The target is a bacterial DUF1476 domain-containing protein.

Target sequence: MTTFDEREQGFERKFAHDQELEFKATARRNRLLGEWAAGLMGLATAEEYARAVVKSDFEQPGDEDVLRKVFEDLKGAGVSTTEGEVRMKMAELLAQAREQIKSE

Starting binder: QDDDDEDEEEIRRLKRRIRVLARILRRLKRSGADGEEHEDIIARIIKSLKRLIRLLKRYQRRTGGADDDEDNAELRALIEFLKELQ

Predicted starting complex, target first:
């Protein structure tokens, strides 16, 4: 039988597991986003750009640094896009990343 | 009085988040996994922990400092662990 203290410990363990999955999903989402944008920009080495996108998420909390970097890089390369379109792609790729992690 | 209660609640929330992230970080470091994605996840967790610890210290200063010596020792050990990972 689970006591109240054991229940609290169980909730923390589940919460930590859920948070670990989200960190994995976010990192994967950022790599996928960089590969997508590199394709639109016609970059020869999509992997290098994807790494730069992943590293841009280390600078400030939240997704805004990643969104800004990718949107501005796309605009600078002459790709027709909007901030809203990039934001929607980020949401789509996060869902994809979550699904990939579930199958692992 | 109401402000103190809100600060204490935030301190509890921050401590819980820090404990959770530290558990994840230790598990990832123990797992033996490697690779670019694994290192990116670790770096992101370290960044989050540093921000949360800074915020926690700010709230603790507003409420009078070291309320729990065991929590402070755990926090100091975590800070030393983070320094070694850099």
């Amino acid at each position: 039988m689970t006591t109240f203290d054991e229940r609290e410990q169980g909730f923390e363990r589940k919460f930590a597991h859920d948070q670990e999955l989200e960190f994995k999903a976010t990192a994967r989402r950022n790599r996928l986003l960089g590969e997508w944008a590199a394709g639109l920009m016609g970059l020869a080495t999509a992997e290098e750009y994807a790494r730069a996108v992943v590293k841009s998420d280390f600078e400030q909390p939240g997704d805004e640094d990643v969104l800004r970097k990718v949107f501005e890089d796309l605009k600078g390369a002459g790709v027709s896009t909007t901030e809203g379109e990039v934001r929607m792609k980020m949401a789509e790729l996060l869902a994809q990343a979550r699904e990939q992690i579930k199958s692992e | 009085q109401d402000d103190d209660d809100e600060d204490e609640e935030e301190i509890r929330r921050l401590k819980r988040r820090i404990r959770v992230l530290a558990r994840i970080l230790r598990r990832l470091k123990r797992s033996g996994a490697d690779g670019e994605e694994h290192e990116d996840i670790i770096a992101r967790i370290i960044k989050s922990l540093k921000r949360l610890i800074r915020l926690l210290k700010r709230y603790q200063r507003r409420t009078g400092g070291a309320d729990d010596d065991e929590d402070n020792a755990e926090l100091r050990a975590l800070i030393e662990f983070l320094k070694e990972l850099q």

Every structure and every effect on binding described here was computed, not measured.

## Design 1: R16E/R19G/L21Y/I45L

In the binder, Arg16 grazed target Glu8, Phe11 and Glu12, Arg19 formed a salt bridge with target Glu12, and Leu21 and Ile45 rested on target Phe23. The variant ranked far worse than the start and could not be placed reliably. Trading positive charge for negative beside target glutamates may have hurt, as may a helix-loosening glycine.

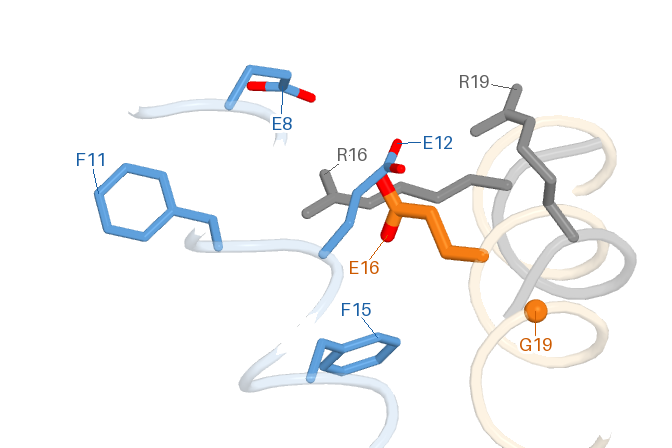
R16E/R19G overlaid on the earlier pose near target Glu8, Phe11, Glu12 and Phe15, with old side chains gray, new ones orange and target residues blue. Each close-up shows one of several predicted models, with close polar atoms joined by dashes; the discussion ignores those that don't recur across predictions.

## Design 2: V20I/R44I

Binder Val20 touched target Phe15, Ala16 and Gln19, while Arg44 lay against target Phe23, Thr26 and Phe58 and paired with Asp57. This ranked better, and both edits were kept. Ile20 retained target Phe15 and Ala16, Ile44 retained Phe23 and Phe58, and binder Arg16 gained a salt bridge to target Glu12. A nonpolar residue plausibly suits those phenylalanines, though neither edit was tested alone.

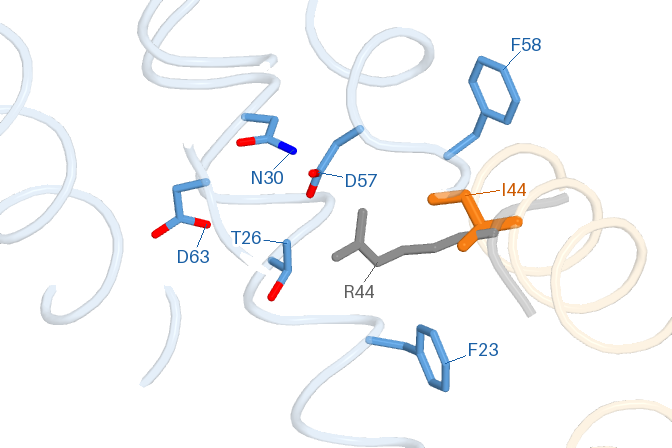
R44I with target Phe23, Thr26, Asp57 and Phe58.

## Design 3: I20M/R27K

Binder Ile20 sat on target Phe15 and Ala16, and Arg27 paired with target Glu20. The result ranked worse than the best design so far. Met20 also reached target Gln19 and Lys27 kept the pairing, but binder Arg16 lost its bridge to target Glu12. Flexible methionine may have seated the first helix less well.

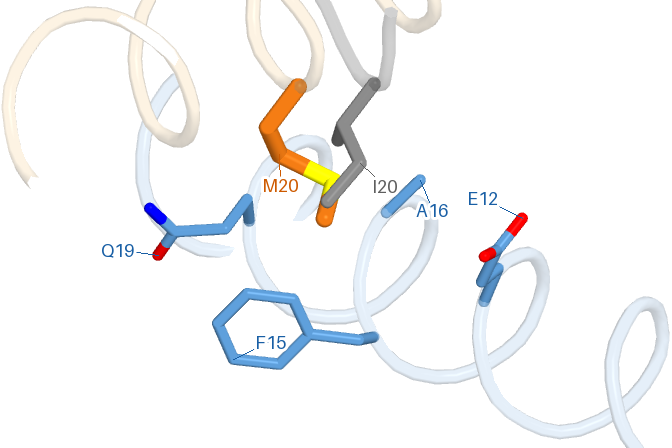
I20M with target Glu12, Phe15, Ala16 and Gln19.

## Design 4: I24P

Binder Ile24 covered target Ala16, Gln19 and Glu20. Proline ranked worse. It touched only target Glu20, and binder Ile44 slipped off target Phe58. Proline lacks the backbone NH that a helix needs, so it probably distorted the helix as well as shrinking the contact.

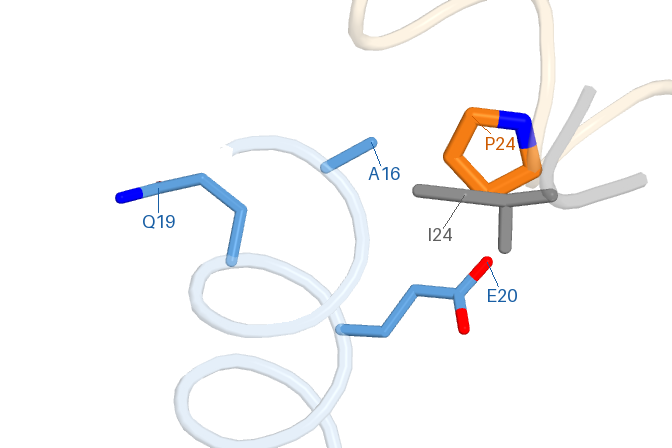
I24P with target Ala16, Gln19 and Glu20.

## Design 5: E37W

Binder Glu37 lay against target Lys24 and Arg28, forming a salt bridge with the latter. With tryptophan the design ranked worse, and its placement was uncertain. The rigid double ring may be too bulky here.

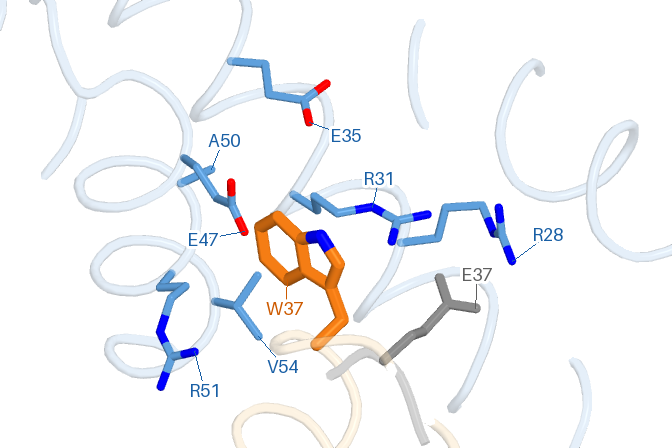
E37W with target Arg28, Arg31, Arg51 and Val54.

## Design 6: R27K

Binder Arg27 supplied the positive partner for target Glu20. Lysine ranked about the same and was not kept. It preserved that salt bridge, so either cation seems to serve, which points to I20M as the likelier problem in design 3.

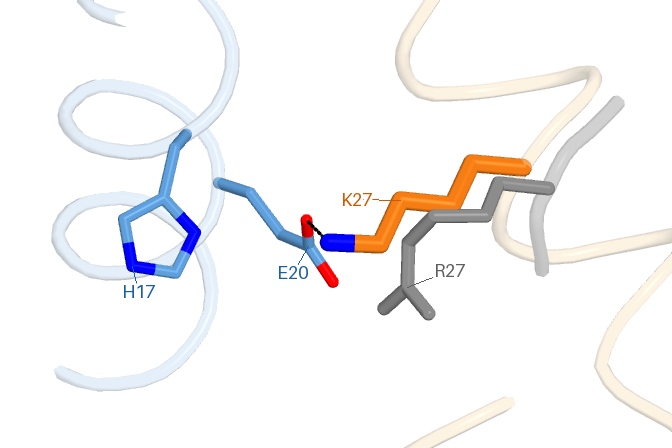
R27K with target His17 and Glu20.

## Design 7: R23I/L28N/E36I/E37G

Binder Arg23 sat near the like-charged target Arg13, and Leu28 brushed target Glu20. Binder Glu36 and Glu37 paired with target Arg51 and Arg28, respectively. Together the edits ranked far worse, leaving no trustworthy complex. Removing both acids from a basic patch while putting glycine in a helix is one possible cause.

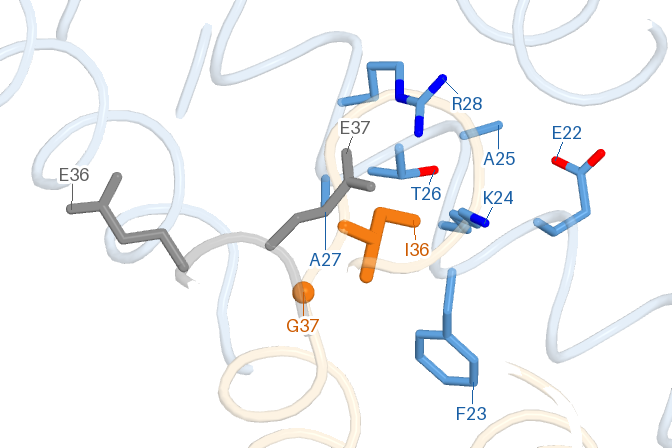
E36I/E37G overlaid on the earlier pose near target Lys24, Ala27 and Arg28.

## Design 8: R19E/K47F

Binder Arg19 was paired with target Glu12, and Lys47 leaned on target Phe58. This design ranked far worse, with no dependable docking. Binder Glu19 would be expected to repel target Glu12, but the new phenylalanine could also be responsible.

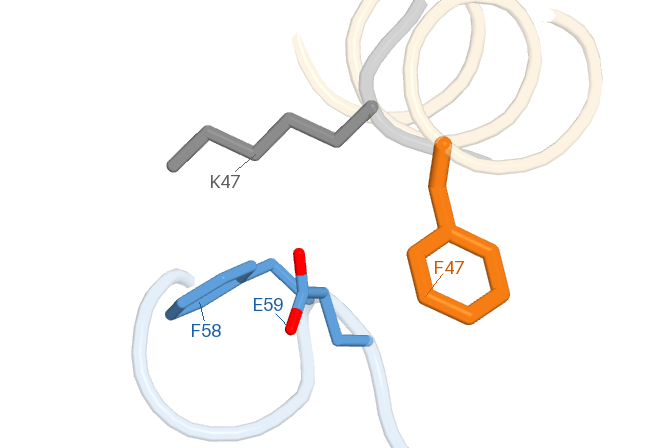
K47F overlaid on the earlier pose beside target Phe58 and Glu59.

## Design 9: I44L

Binder Ile44 contacted target Phe23 and Phe58. Leucine ranked far worse, and the binder's position became uncertain. The two residues differ only in branching, and the contacts do not explain so large a drop.

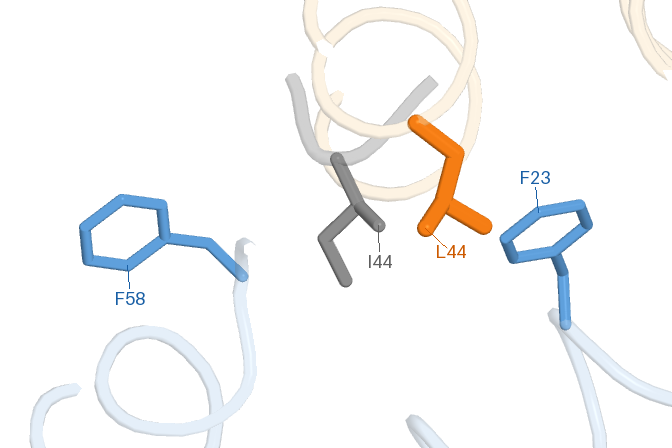
I44L overlaid on the earlier pose with target Phe23 and Phe58.

## Design 10: D40F

Binder Asp40 rested against target Val54. The edit ranked far worse and gave no reliable binding mode. A phenyl ring may not fit where the short acid did, and it also removes negative charge near target Arg51.

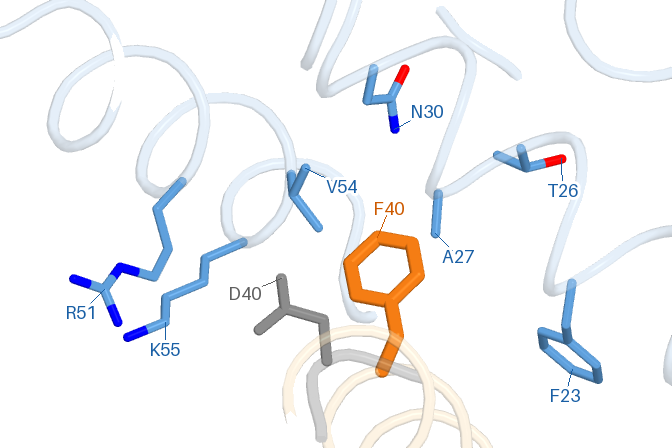
D40F overlaid on the earlier pose near target Ala27, Arg51, Val54 and Lys55.

## Design 11: L28H/K47W

Binder Leu28 made marginal contact with target Glu20, and Lys47 touched target Phe58. The pair ranked far worse, without a credible placement. Alongside design 8, this hints that large aromatics fit poorly at binder position 47, although both designs carried a second edit.

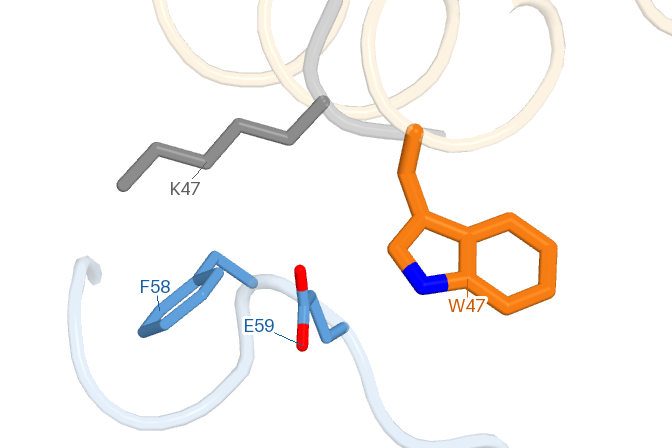
K47W overlaid on the earlier pose beside target Phe58 and Glu59.

## Design 12: S48R

Binder Ser48 had no consistent contact with the target. Arginine ranked far better and was carried forward. It hydrogen-bonded to the backbone of target Asp57 and lay against Pro61, while binder Lys47 gained a salt bridge to target Glu59. A long cation probably suits this acidic helix end and loop, which serine was too short to engage.

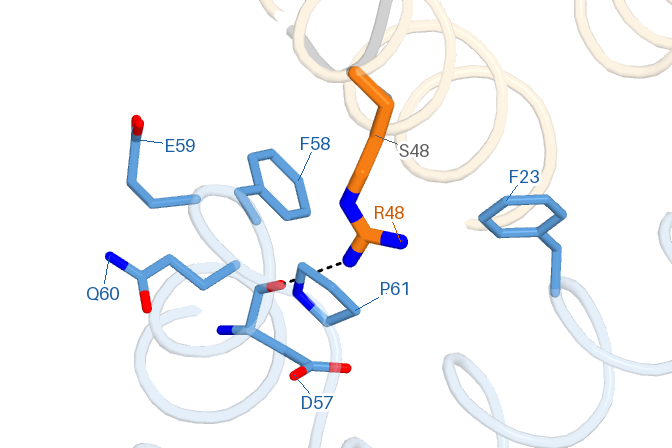
S48R with target Asp57, Phe58, Glu59, Gln60 and Pro61.

## Design 13: E36D/E37L

Binder Glu36 touched target Arg51, and Glu37 paired with target Arg28. The ranking was essentially unchanged, so neither edit was adopted. Asp36 formed a salt bridge with target Arg51, and Leu37 spread over target Ala27, Arg28, Arg31 and Val54. That packing may have offset the lost Arg28 bridge and some lost contact with target Phe23 and Phe58.

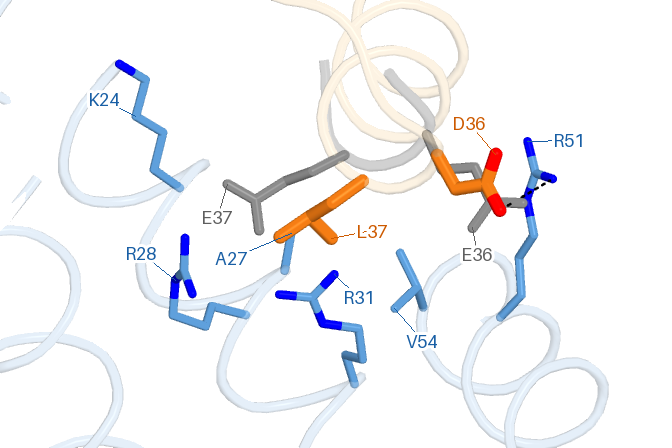
E36D/E37L with target Ala27, Arg28, Arg31, Arg51 and Val54.

## Design 14: R16P/R19A/L21R/I24L

Binder Arg16 had no stable partner, Arg19 paired with target Glu12, Leu21 touched target Phe23, and Ile24 spanned target Ala16, Gln19, Glu20 and Phe23. The combination ranked far worse. Arg21 hydrogen-bonded to target Gln19, but Pro16 and Ala19 held nothing, Leu24 kept only target Glu20 and Phe23, and binder Arg23 lost its contacts. The early part of the first helix apparently came loose, perhaps through the proline and the missing salt bridge.

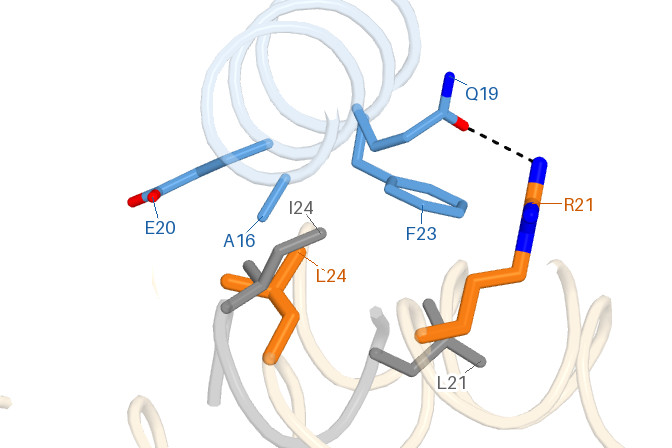
L21R/I24L with target Ala16, Gln19, Glu20 and Phe23.

## Design 15: R16V/L28K/I44L/R48Q

Binder Arg16 lacked a lasting contact, Leu28 touched target Glu20, Ile44 met target Phe23 and Phe58, and Arg48 engaged target Asp57 and Pro61. This set ranked far worse and could not be docked with confidence. Losing the helpful Arg48 and repeating I44L are both suspects.

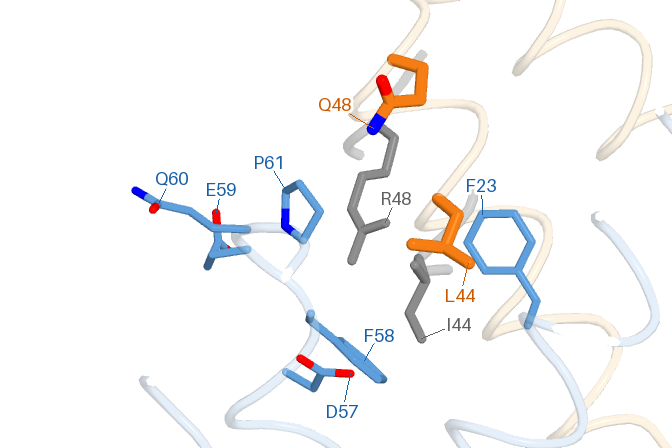
I44L/R48Q overlaid on the earlier pose near target Phe23, Asp57, Phe58 and Pro61.

## Design 16: L21I/I24V/I44L/I45V

All four original binder residues touched target Phe23, with Ile24 also reaching target Ala16, Gln19 and Glu20, and Ile44 reaching Phe58. The design ranked better and became the best design so far.

Leu44 now contacted target Phe23, Thr26, Ala27, Asp57 and Phe58. Ile21 added target Gln19, Val24 kept Ala16 and Glu20, and Val45 stayed on Phe23. Binder Lys47 took over from Arg48 at target Asp57, forming a salt bridge and hydrogen bonds to the Asp57 and Gln60 backbones. Since I44L fared badly in designs 9 and 15, leucine seems to depend on context, perhaps needing the smaller valines nearby together with Arg48.

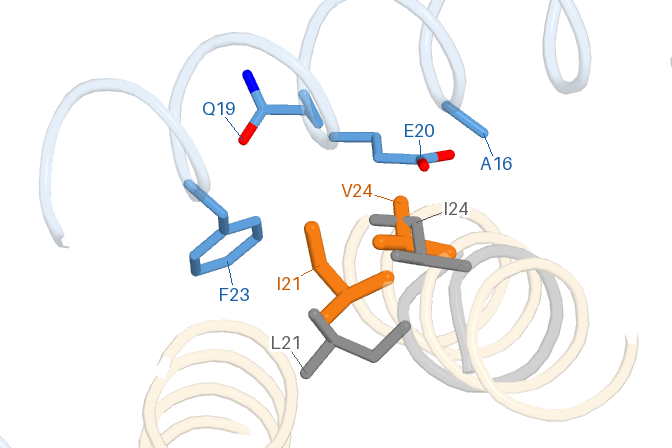
L21I/I24V with target Ala16, Gln19, Glu20 and Phe23.

## Design 17: R16Y/I20L/V24M/V45I

Binder Arg16 paired with target Glu8, Ile20 touched target Glu12, Phe15 and Ala16, Val24 met target Ala16 and Glu20, and Val45 met Phe23. The variant ranked about level and was set aside. Tyr16 hydrogen-bonded to target Glu12 and Met24 added target Gln19 and Phe23, but binder Arg19 and Ile21 lost their partners. Gains and losses seemingly cancelled.

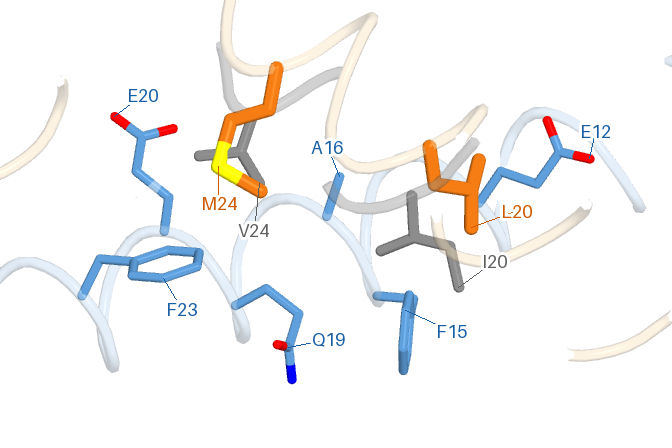
I20L/V24M with target Glu12, Phe15, Ala16, Gln19, Glu20 and Phe23.

## Design 18: R23L/L28F/L44I/R48H

Binder Arg23 lay on target Arg13 and Ala16, Leu28 on target Glu20, Leu44 across the patch around target Phe23 and Phe58, and Arg48 on Phe23. These edits ranked far worse. Leu23 held no partner and Ile44 lost target Asp57, while Phe28 added target Lys24 and His48 stayed on Phe23. Giving up two long cations near acidic target residues may have mattered, but no single edit can be blamed.

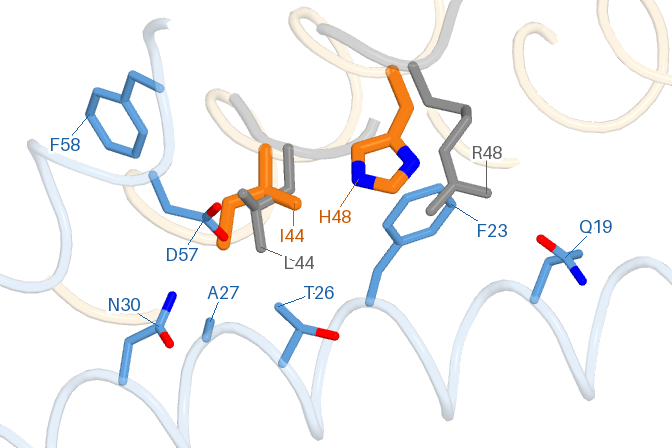
L44I/R48H with target Phe23, Thr26, Ala27, Asp57 and Phe58.

## Design 19: K47H/R61A

Binder Lys47 bonded to target Asp57 and Gln60 and touched Phe58, whereas binder Arg61 had no regular partner. The ranking barely moved, and the edits were not retained. His47 kept only target Phe58, and Ala61 stayed free. Lysine's polar contacts were apparently dispensable here, perhaps offset by new contacts from binder Val24 and Arg27.

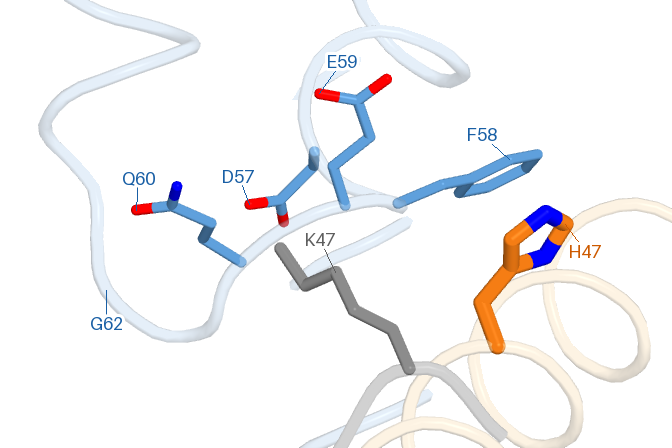
K47H with target Asp57, Phe58, Glu59 and Gln60.

## What the predictions favor

Design 16 was the best overall, ranking far better than the start with a confidently predicted interface. It carried V20I/L21I/I24V/R44L/I45V/S48R.

Final binder: QDDDDEDEEEIRRLKRRIRIIARVLRRLKRSGADGEEHEDIIALVIKRLKRLIRLLKRYQRRTGGADDDEDNAELRALIEFLKELQ

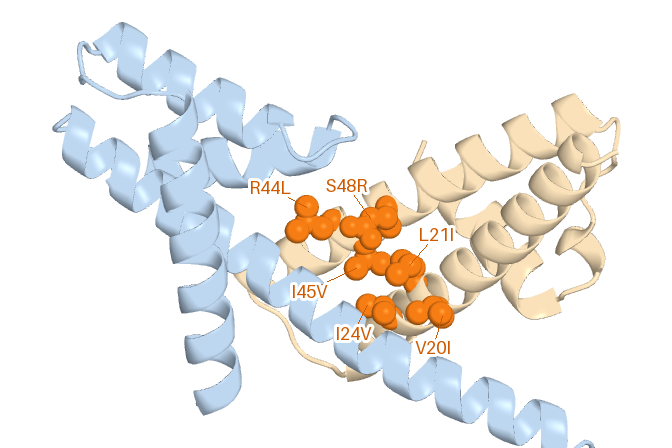
The final complex, with the target pale blue, the binder pale orange and side chains that differ from the start as orange spheres.

The predictions favor an aliphatic center. Binder positions 21, 41, 44 and 45 surround target Phe23, position 44 also reaches Phe58, and positions 20 and 24 cover target Ala16 and its neighbors. These side chains are best chosen together, since leucine at 44 was favored only alongside changes around it.

Around that center, the predictions favor complementary charge: cations at binder positions 19 and 27 for target Glu12 and Glu20, and acids at 36 and 40 near target Arg51. Arginine at 48 gave the clearest single gain in predicted binding. Position 37 accepted glutamate or, alongside E36D, leucine, and position 47 accepted lysine or histidine.

The predictions argue against proline in the first helix and bulky aromatics at binder positions 37 and 40. Less certainly, because those edits came with others, they disfavor helical glycines, phenylalanine or tryptophan at 47, and acids facing target Glu12.